# Reading a helical minibinder against an archaeal target, one mutation at a time

Our target is a formylmethanofuran dehydrogenase subunit E domain-containing protein from Archaea.

Target sequence: MSVKMKSIDINELNIDELIEKGIAFHGHLGPFLVVGIKMGIIALKELNSSGYSDMSVLVETGTTPPISCLTDGIQVSTGCTLGKGNIKVITNKKPKAVFTREGKTLAIELKSEILRKIQKSGAVEESAGRIAKMTDEELFNAKVIFNSKREEEGE

Starting binder, 65 residues: MPITKKMKEQIDLLRRLIKKYMPNDKNAEKFLRLLKNFESEEEFEEIYVEILSYATDKAFEQDNQ

In silico complex, binder last:
């Protein structure tokens, strides 16, 4: 194709703008939408990715809301889409995603205590607001599980 | 069956994950055999997803002790 793909500038990421876009795409504000947006931001930065076509994602939530809504958040923040074929969803009922770019693989999962708090909350938009304000370290276990540069050195 | 460039990269990734996170795991031998013996792109996609999901769970388990 002669049309150049857009590029995400990781230094200009704005979570409030991404949440606004997420609501427009997803149809409402919910905590798992925000979780997915935050996972995508972490992945773009950690993998130094320009988004859109520049990485692949495996999401392990399945397609049953509310947990599966984090898939929409990942699509909004990263530009990885079902239509481009660079995001896949499998039914493992886990708030977990695996991101891959150029010999680097990052796994992110929502901490169990945060999942329980979201599931017990009856105030969906209020829960989303809390998630938006929490740090990545409070919300996630995140691990670079493969990096070709380090693996070559690890012999 | 023909192995695409993408599939070669994915196989390399998966073999390295198995080595690093599954050195004594009972499923390691099965997964290595699946990577050698798939018969279609569709079968490979299922294998890729299964191994990637399993190995990344093992990576988190190692960190949690």
């Amino acid at each position: 194709m002669s049309v150049k793909m857009k590029s995400i500038d990781i230094n200009e990421l704005n979570i409030d703008e991404l949440i606004e876009k997420g609501i427009a795409f997803h149809g409402h504000l919910g905590p798992f939408l925000v979780v997915g947006i935050k996972m995508g931001i972490i992945a773009l930065k950690e993998l130094n990715s320009s988004g859109y076509s520049d990485m692949s994602v495996l999401v392990e939530t399945g397609t049953t809301p509310p947990i599966s809504c984090l898939t929409d958040g990942i699509q909004v923040s990263t530009g990885c889409t079902l239509g481009k074929g660079n995001i896949k969803v499998i039914t493992n009922k886990k708030p977990k995603a695996v991101f891959t770019r150029e010999g680097k693989t990052l796994a992110i999962e929502l901490k169990s205590e945060i999942l329980r708090k979201i599931q017990k909350s009856g105030a969906v938009e209020e829960s989303a607001g809390r998630i938006a304000k929490m740090t990545d370290e409070e919300l996630f276990n995140a691990k670079v599980i493969f990096n070709s540069k380090r693996e070559e050195e690890g012999e | 069956m023909p192995i695409t460039k993408k599939m070669k990269e994915q196989i390399d990734l998966l073999r390295r994950l198995i080595k690093k996170y599954m050195p004594n795991d009972k499923n390691a031998e099965k997964f290595l055999r699946l990577l050698k013996n798939f018969e279609s792109e569709e079968e490979f996609e299922e294998i890729y997803v299964e191994i990637l999901s399993y190995a990344t769970d093992k990576a988190f388990e190692q960190d949690n002790q």

Everything I describe, structures and outcomes alike, is computed at the modelled interface; nothing here has been measured.

## Helix 1 and helix 3 against Lys88, Leu58 and Phe146

Note on Glu45 to Phe: predicted binding goes down, and the starting design remains the running best. Glu45 sits on the binder's helix 3, where it forms a salt bridge with the target's Lys88. Phe45 still rests against that lysine, but the salt bridge is gone. The likely reason is charge: Phe has no negative charge to offer a positive partner.

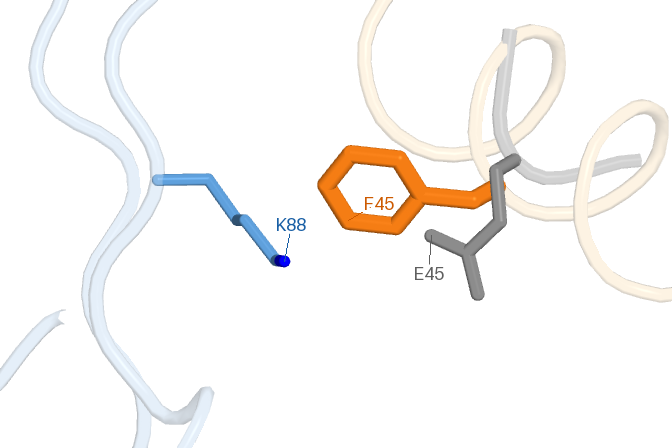
Glu45 to Phe on the binder, with the old side chain in gray, the new one in orange and the target's Lys88 in blue. The close-ups each come from a single predicted structure, whose polar contacts are dashed; a bond that most other predictions lack is treated as absent in the text.

Tried Leu13 to Phe together with Leu52 to Phe; binding to the target drops sharply, per model, so the running best is unchanged. In that design, Leu13 on helix 1 lies against the target's Phe146, and Leu52 on helix 3 lies against Leu58 and Val98. With both mutations the model no longer places the binder reliably, so there are no new contacts to compare. Phe is bulkier than Leu, and crowding is a fair guess, but the pair can't tell us which position is at fault.

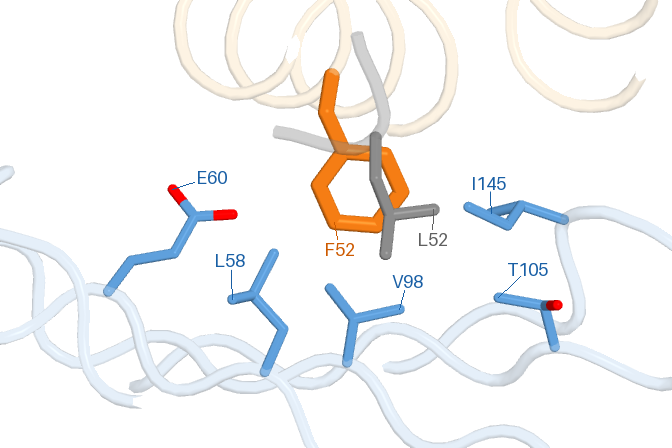
Leu52 to Phe on the binder, with the target's Leu58, Glu60, Val98, Thr105 and Ile145.

Arg16 to Met likely leaves complex formation unaffected, as the model sees it. The result is about level with the running best, which stays in place. Arg16 is on helix 1, alongside the target's Phe146, and Met16 keeps that same neighbor. Both side chains are long enough to cover an aromatic ring, and the positive charge had no listed partner to lose.

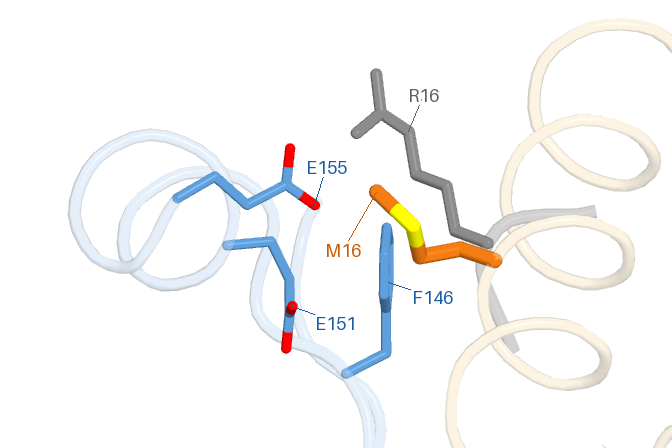
Arg16 to Met on the binder, with the target's Phe146, Glu151 and Glu155.

## Phe60 and the surface from Ala107 to Ala142

Think of Tyr48 to Met plus Phe60 to Tyr as a severe downgrade to predicted binding; we don't carry it forward. Both residues are on helix 3. Tyr48 has only a marginal contact with the target's Thr100, and Met48 has no lasting one. Phe60 matters more on paper: it covers Ala107, Ile108, Glu109, Asn141 and Ala142. Tyr60 gains hydrogen bonds to the backbone of Ala107 and Asn141 but gives up Ile108 and Ala142. Binder residues Leu17, Tyr21 and Leu52 also lose some of their packing. Perhaps the added hydroxyl is a poor fit in a largely greasy patch, though the two mutations were never separated.

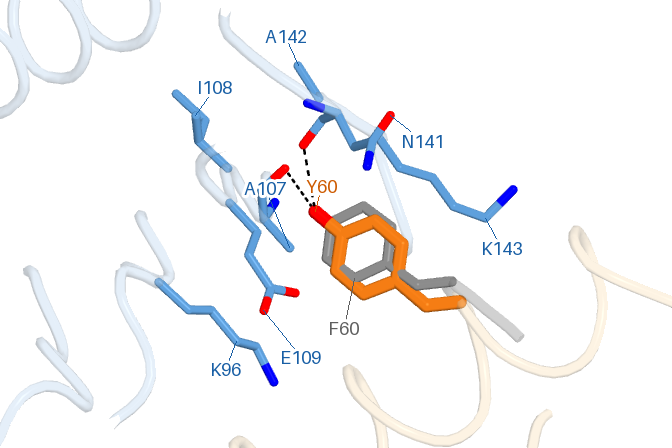
Phe60 to Tyr on the binder, with the target's Lys96, Ala107, Ile108, Glu109, Asn141, Ala142 and Lys143.

Note on Arg16 to Ile with Phe60 to Arg: binding goes down, by prediction, and the running best holds. Ile16 still sits against the target's Phe146, so little changes there. At position 60, the broad aromatic contact is replaced by a salt bridge between Arg60 and the target's Glu109. One plausible reading is that a single charge pair doesn't repay the lost hydrophobic cover, but the result belongs to the pair.

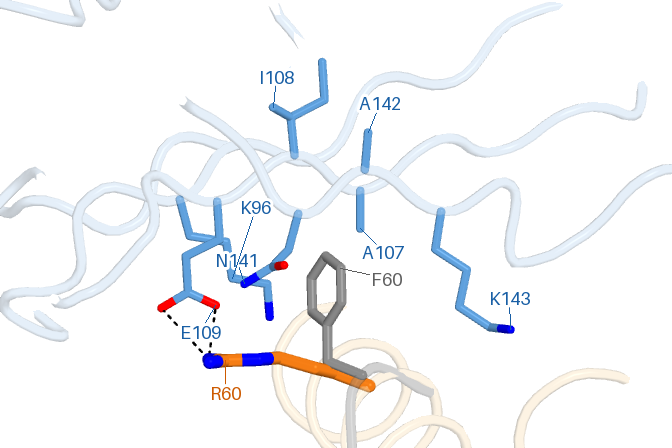
Phe60 to Arg on the binder, with the target's Lys96, Ala107, Ile108, Glu109, Asn141, Ala142 and Lys143.

Tried Asp12 to Ser and Asp63 to Ala; binding to the target holds roughly steady, per model, and the running best is kept. Asp12, on helix 1, has no lasting target contact before or after. Asp63, near the end of helix 3, has a salt bridge with the target's Lys143, and Ala63 keeps only a faint touch. Phe60 also loses its contact with Ala142. It's surprising that losing a salt bridge costs so little, and the contacts don't say why.

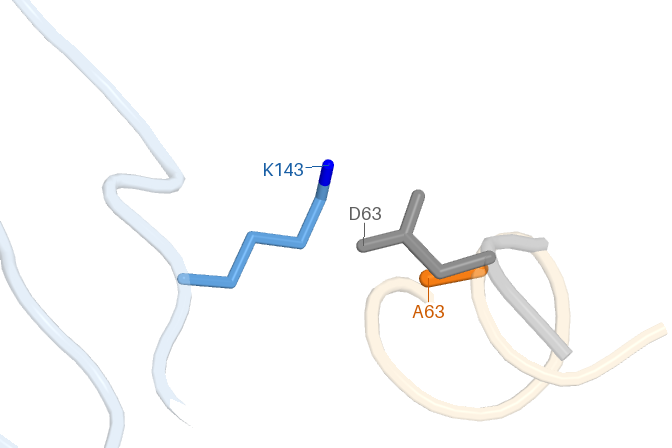
Asp63 to Ala on the binder, with the target's Lys143.

Phe60 to Thr likely disfavors complex formation, according to the prediction, so the running best survives. This time the position is tested alone. Thr60 has only weak contact with the target's Ala107 and Lys143, where Phe60 had covered the whole patch. Ala59 gains a backbone hydrogen bond to Lys143, yet it loses its packing there, as does Tyr21, and Thr56 loses Ala107. The simplest inference is size: Thr is too small to replace an aromatic ring here.

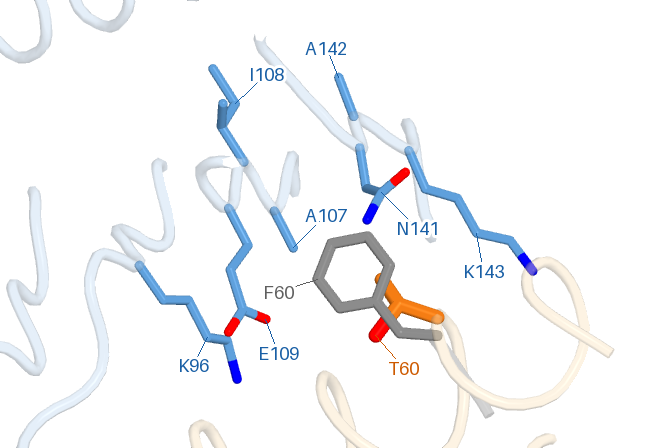
Phe60 to Thr on the binder, with the target's Lys96, Ala107, Ile108, Glu109, Asn141, Ala142 and Lys143.

## Tyr21, Thr56 and Ser53 along the target's strands

Think of Tyr21 to Ala as a roughly neutral edit for predicted binding; the running best doesn't move. Tyr21, on helix 1, packs against the target's Lys143 and Ile145, and its side chain hydrogen-bonds to the backbone of Ile145. Ala21 does none of this. Meanwhile Leu13 and Arg16 leave Phe146, with Leu13 finding Thr100 and Gly103, and Arg16 finding Asn147. Those new contacts may offset the loss, but that is only a guess.

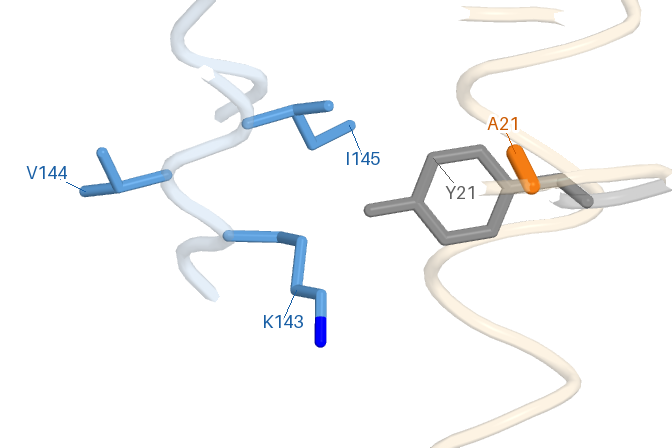
Tyr21 to Ala on the binder, with the target's Lys143, Val144 and Ile145.

Note on Thr56 to Asn: predicted binding goes down, and by a wide margin, so this candidate is dropped. Thr56 faces the target from helix 3, hydrogen-bonding to Lys96 and packing against Val98, Ala107 and Ile145. Asn56 keeps Val98 but switches its hydrogen bond to Glu60. Ser53 loses its backbone hydrogen bond to Lys96 as well. Asn is larger and more polar than Thr, which may be what disturbs this spot.

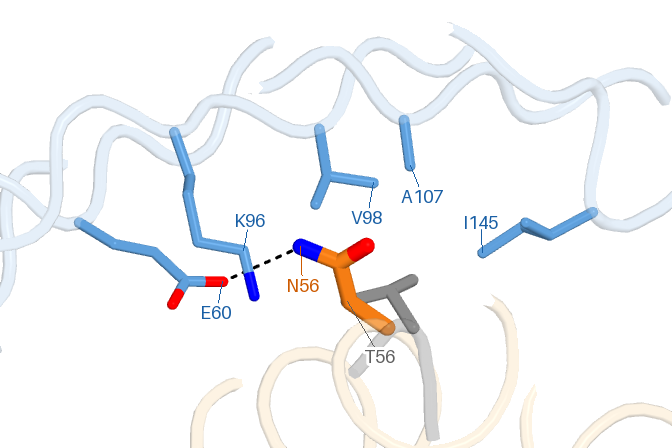
Thr56 to Asn on the binder, with the target's Glu60, Lys96, Val98, Ala107 and Ile145.

Tried Ser53 to Ala; binding to the target holds about steady, per model, and the running best stays. Ser53 is also on helix 3. Its side chain hydrogen-bonds to the target's Glu60 and Asn92, and its backbone to Lys96. Ala53 loses the first two and keeps the third. The inference is modest: those side-chain hydrogen bonds seem to add little to the prediction.

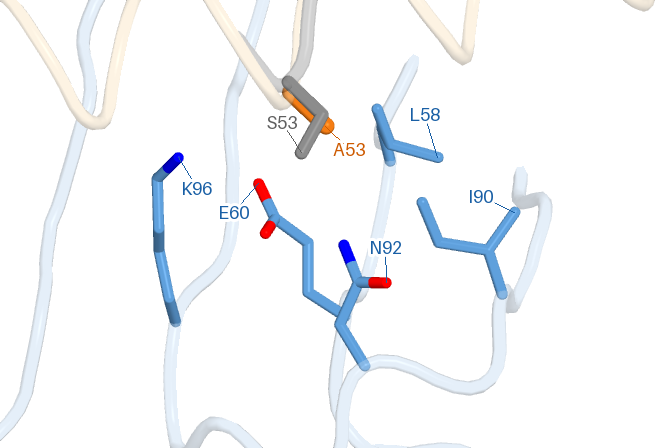
Ser53 to Ala on the binder, with the target's Leu58, Glu60, Ile90, Asn92 and Lys96.

Lys19 to Ala likely leaves complex formation unaffected, the model suggests, with no change to the running best. Lys19 is on helix 1 and has no lasting contact with the target. Neither does Ala19. With nothing to lose, a flat result is what we'd expect.

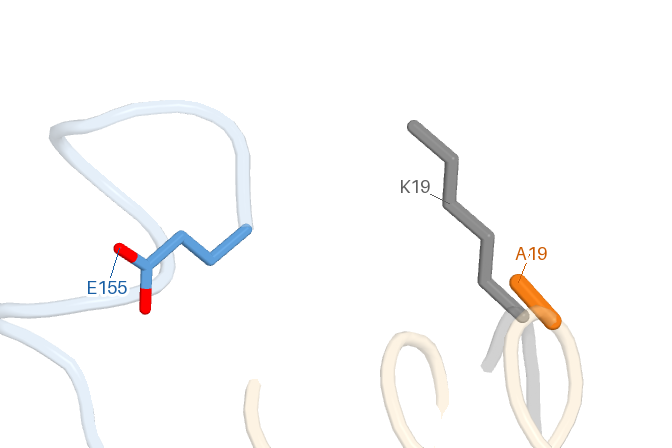
Lys19 to Ala on the binder, with the target's Glu155.

## Ser53 again, between Glu60 and the lysines

Think of Ser53 to Asp plus Asp63 to Gln as a downgrade to predicted binding; the running best is retained. Asp53 collects salt bridges with the target's Lys94 and Lys96 and keeps the hydrogen bond to Asn92, but now sits close to Glu60, another negative charge. Gln63 trades its salt bridge with Lys143 for a hydrogen bond to the backbone of Ala142. Repulsion from Glu60 may contribute, though the pair leaves the blame undecided.

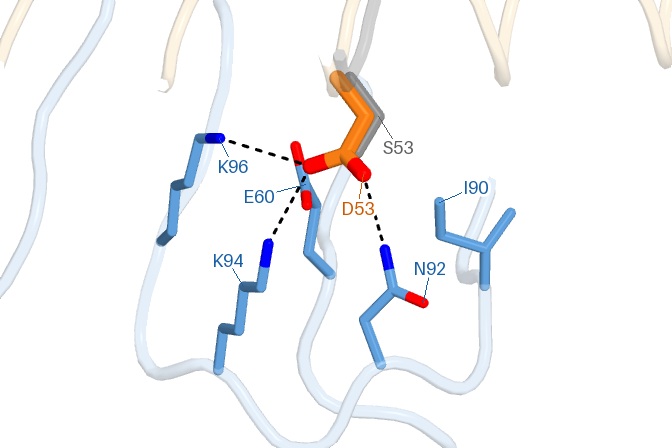
Ser53 to Asp on the binder, with the target's Glu60, Ile90, Asn92, Lys94 and Lys96.

Note on Leu52 to Gln with Phe60 to Arg: binding goes down steeply, by prediction, and we stay with the running best. Leu52 normally covers the target's Leu58 and Val98, and Phe60 the Ala107 to Ala142 surface. The model can't settle on a reliable placement, so no replacement contacts can be read. Both mutations put polar groups where hydrophobic ones had been, a likely problem, but their shares can't be divided.

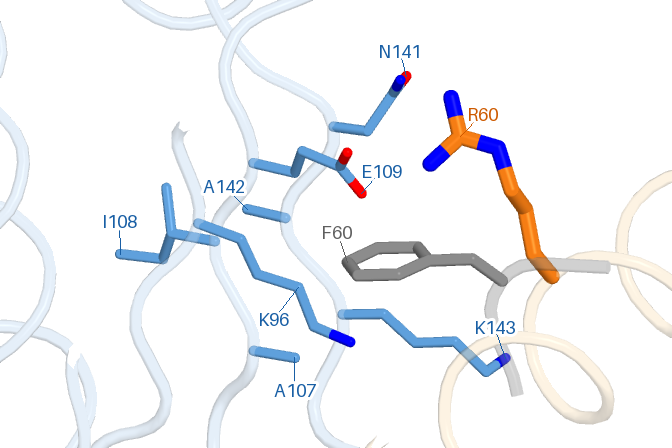
Phe60 to Arg on the binder, with the target's Lys96, Ala107, Ile108, Glu109, Asn141, Ala142 and Lys143.

Tried Leu52 to Val and Ser53 to Pro; binding to the target holds about steady, per model, leaving the running best alone. Val52 still covers the target's Leu58 and Val98. Pro53 swaps the side-chain hydrogen bonds for packing against Leu58, Glu60 and Ile90, and keeps the backbone hydrogen bond to Lys96. Binder Asp57 does end up near the like-charged Glu109. Keeping a hydrophobic side chain at 52 probably helps the pair hold level.

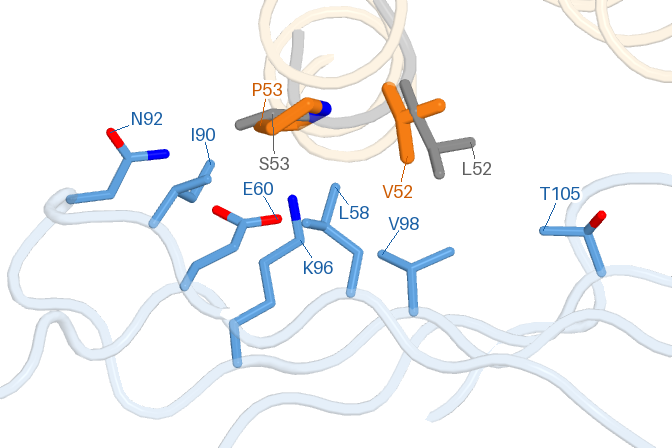
Ser53 to Pro and Leu52 to Val on the binder, with the target's Leu58, Glu60, Ile90, Asn92, Lys96, Val98 and Thr105.

## Leu13, Lys20 and the Phe146 side

Leu13 to Ile likely leaves complex formation unaffected in this model, and the running best carries on. Ile13 sits against the target's Phe146 just as Leu13 did. The two side chains are equally greasy and the same size, so a level result makes sense.

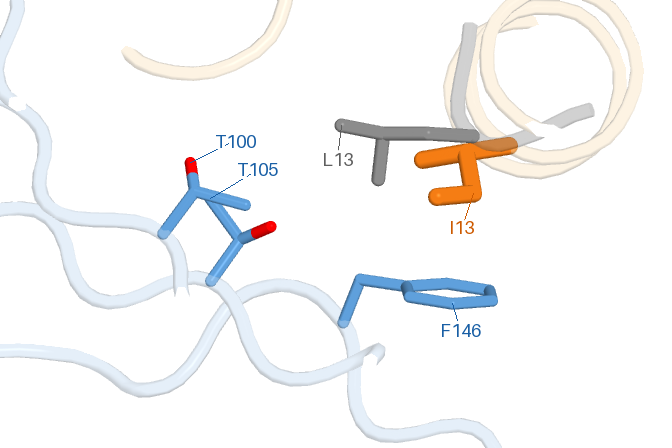
Leu13 to Ile on the binder, with the target's Thr100, Thr105 and Phe146.

Think of Leu13 to His as a near-neutral edit for predicted binding; again, the running best is untouched. His13 keeps the contact with Phe146 and adds a hydrogen bond to the target's Thr105. An aromatic, polar side chain seems tolerable here, perhaps because it can still cover the Phe146 ring.

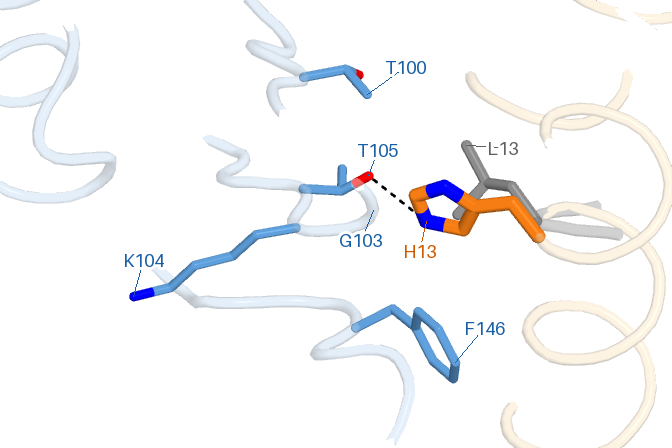
Leu13 to His on the binder, with the target's Thr100, Gly103, Lys104, Thr105 and Phe146.

Note on Lys20 to Ile with Glu45 to Asp: predicted binding stays put, more or less, and so does the running best. Lys20, on helix 1, only grazes the target's Ile145 and Glu151, while Ile20 packs against Phe146. Asp45 has only slight contact with Lys88 and no longer forms the salt bridge. It does keep the negative charge, and a gain at 20 could be hiding a loss at 45.

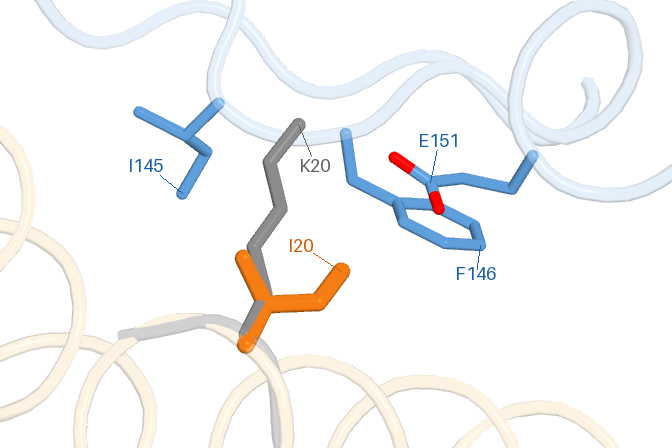
Lys20 to Ile on the binder, with the target's Ile145, Phe146 and Glu151.

## Position 56 beside Lys96, position 49 beside Lys88

Tried Thr56 to Ser; binding to the target rises, per model, and this candidate becomes the running best. Ser56 keeps the hydrogen bond to the target's Lys96 but gives up the packing against Val98, Ala107 and Ile145. Ala59 gains a backbone hydrogen bond to Lys143, while Tyr21 loses its packing there. On contacts alone we wouldn't expect a gain. Perhaps the smaller side chain simply fits more easily.

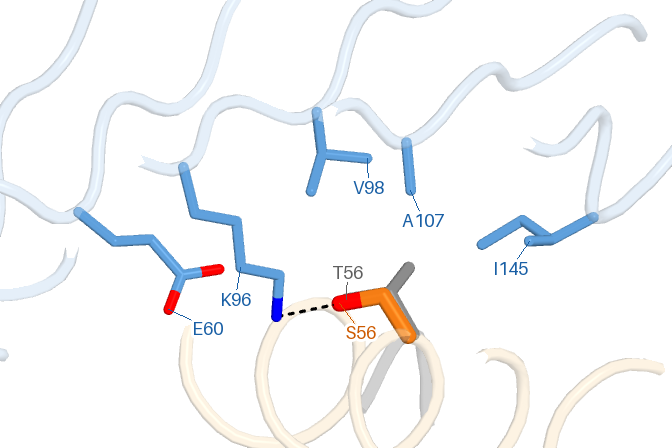
Thr56 to Ser on the binder, with the target's Glu60, Lys96, Val98, Ala107 and Ile145.

Arg16 to Asn with Val49 to Leu, added to the Ser56 design, likely favors complex formation, by prediction, and takes over as the running best. Asn16 stays against the target's Phe146. On helix 3, Val49 touches Leu58 and Ile90; Leu49 keeps both and adds Lys88, where Glu45 now packs too. The larger hydrophobic side chain is a reasonable explanation, but the two mutations weren't tested apart.

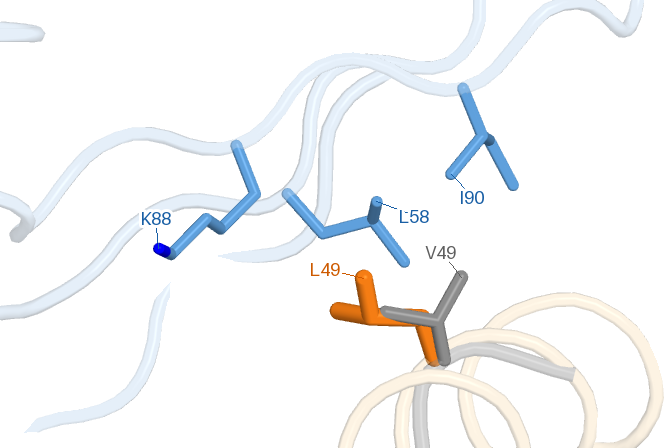
Val49 to Leu on the binder, with the target's Leu58, Lys88 and Ile90.

## The design we end with

The overall best is this last running best, which carries Arg16 to Asn, Val49 to Leu and Thr56 to Ser.

Final binder: MPITKKMKEQIDLLRNLIKKYMPNDKNAEKFLRLLKNFESEEEFEEIYLEILSYASDKAFEQDNQ

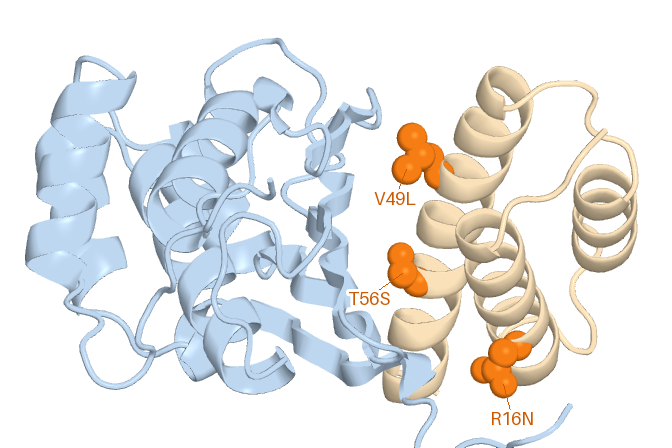
The whole final complex, with the target in pale blue, the binder in pale orange and the side chains that differ from the start as orange spheres.

## What this target wants from a binder

The predictions favor a hydrophobic spine on helix 3. Position 60 wants a large aromatic: Thr alone weakens predicted binding, and the designs carrying Tyr or Arg there also fall, though always with a second mutation. Position 52 appears to want a medium-sized aliphatic such as Leu or Val; Phe and Gln appear only in pairs that fail badly. At 49, Leu looks promising against Leu58, Ile90 and Lys88, with its share of the gain unproven.

Position 56 wants something small that can hydrogen-bond to Lys96. Ser is favored over Thr, and Asn is best avoided. Near Lys88, position 45 is better off with an acid than with Phe. At 53, Ser and Ala score alike, and Pro is tolerated alongside Val52; Asp is a risk so close to Glu60, though that test was also a pair.

Helix 1 is more forgiving. Position 13 accepts Leu, Ile or His against Phe146, position 16 tolerates Met, and even Tyr21 can become Ala at little predicted cost. So the predictions favor spending design effort on helix 3 first: fill the greasy surface, keep position 56 small, and don't expect a new polar contact to pay for lost hydrophobic cover.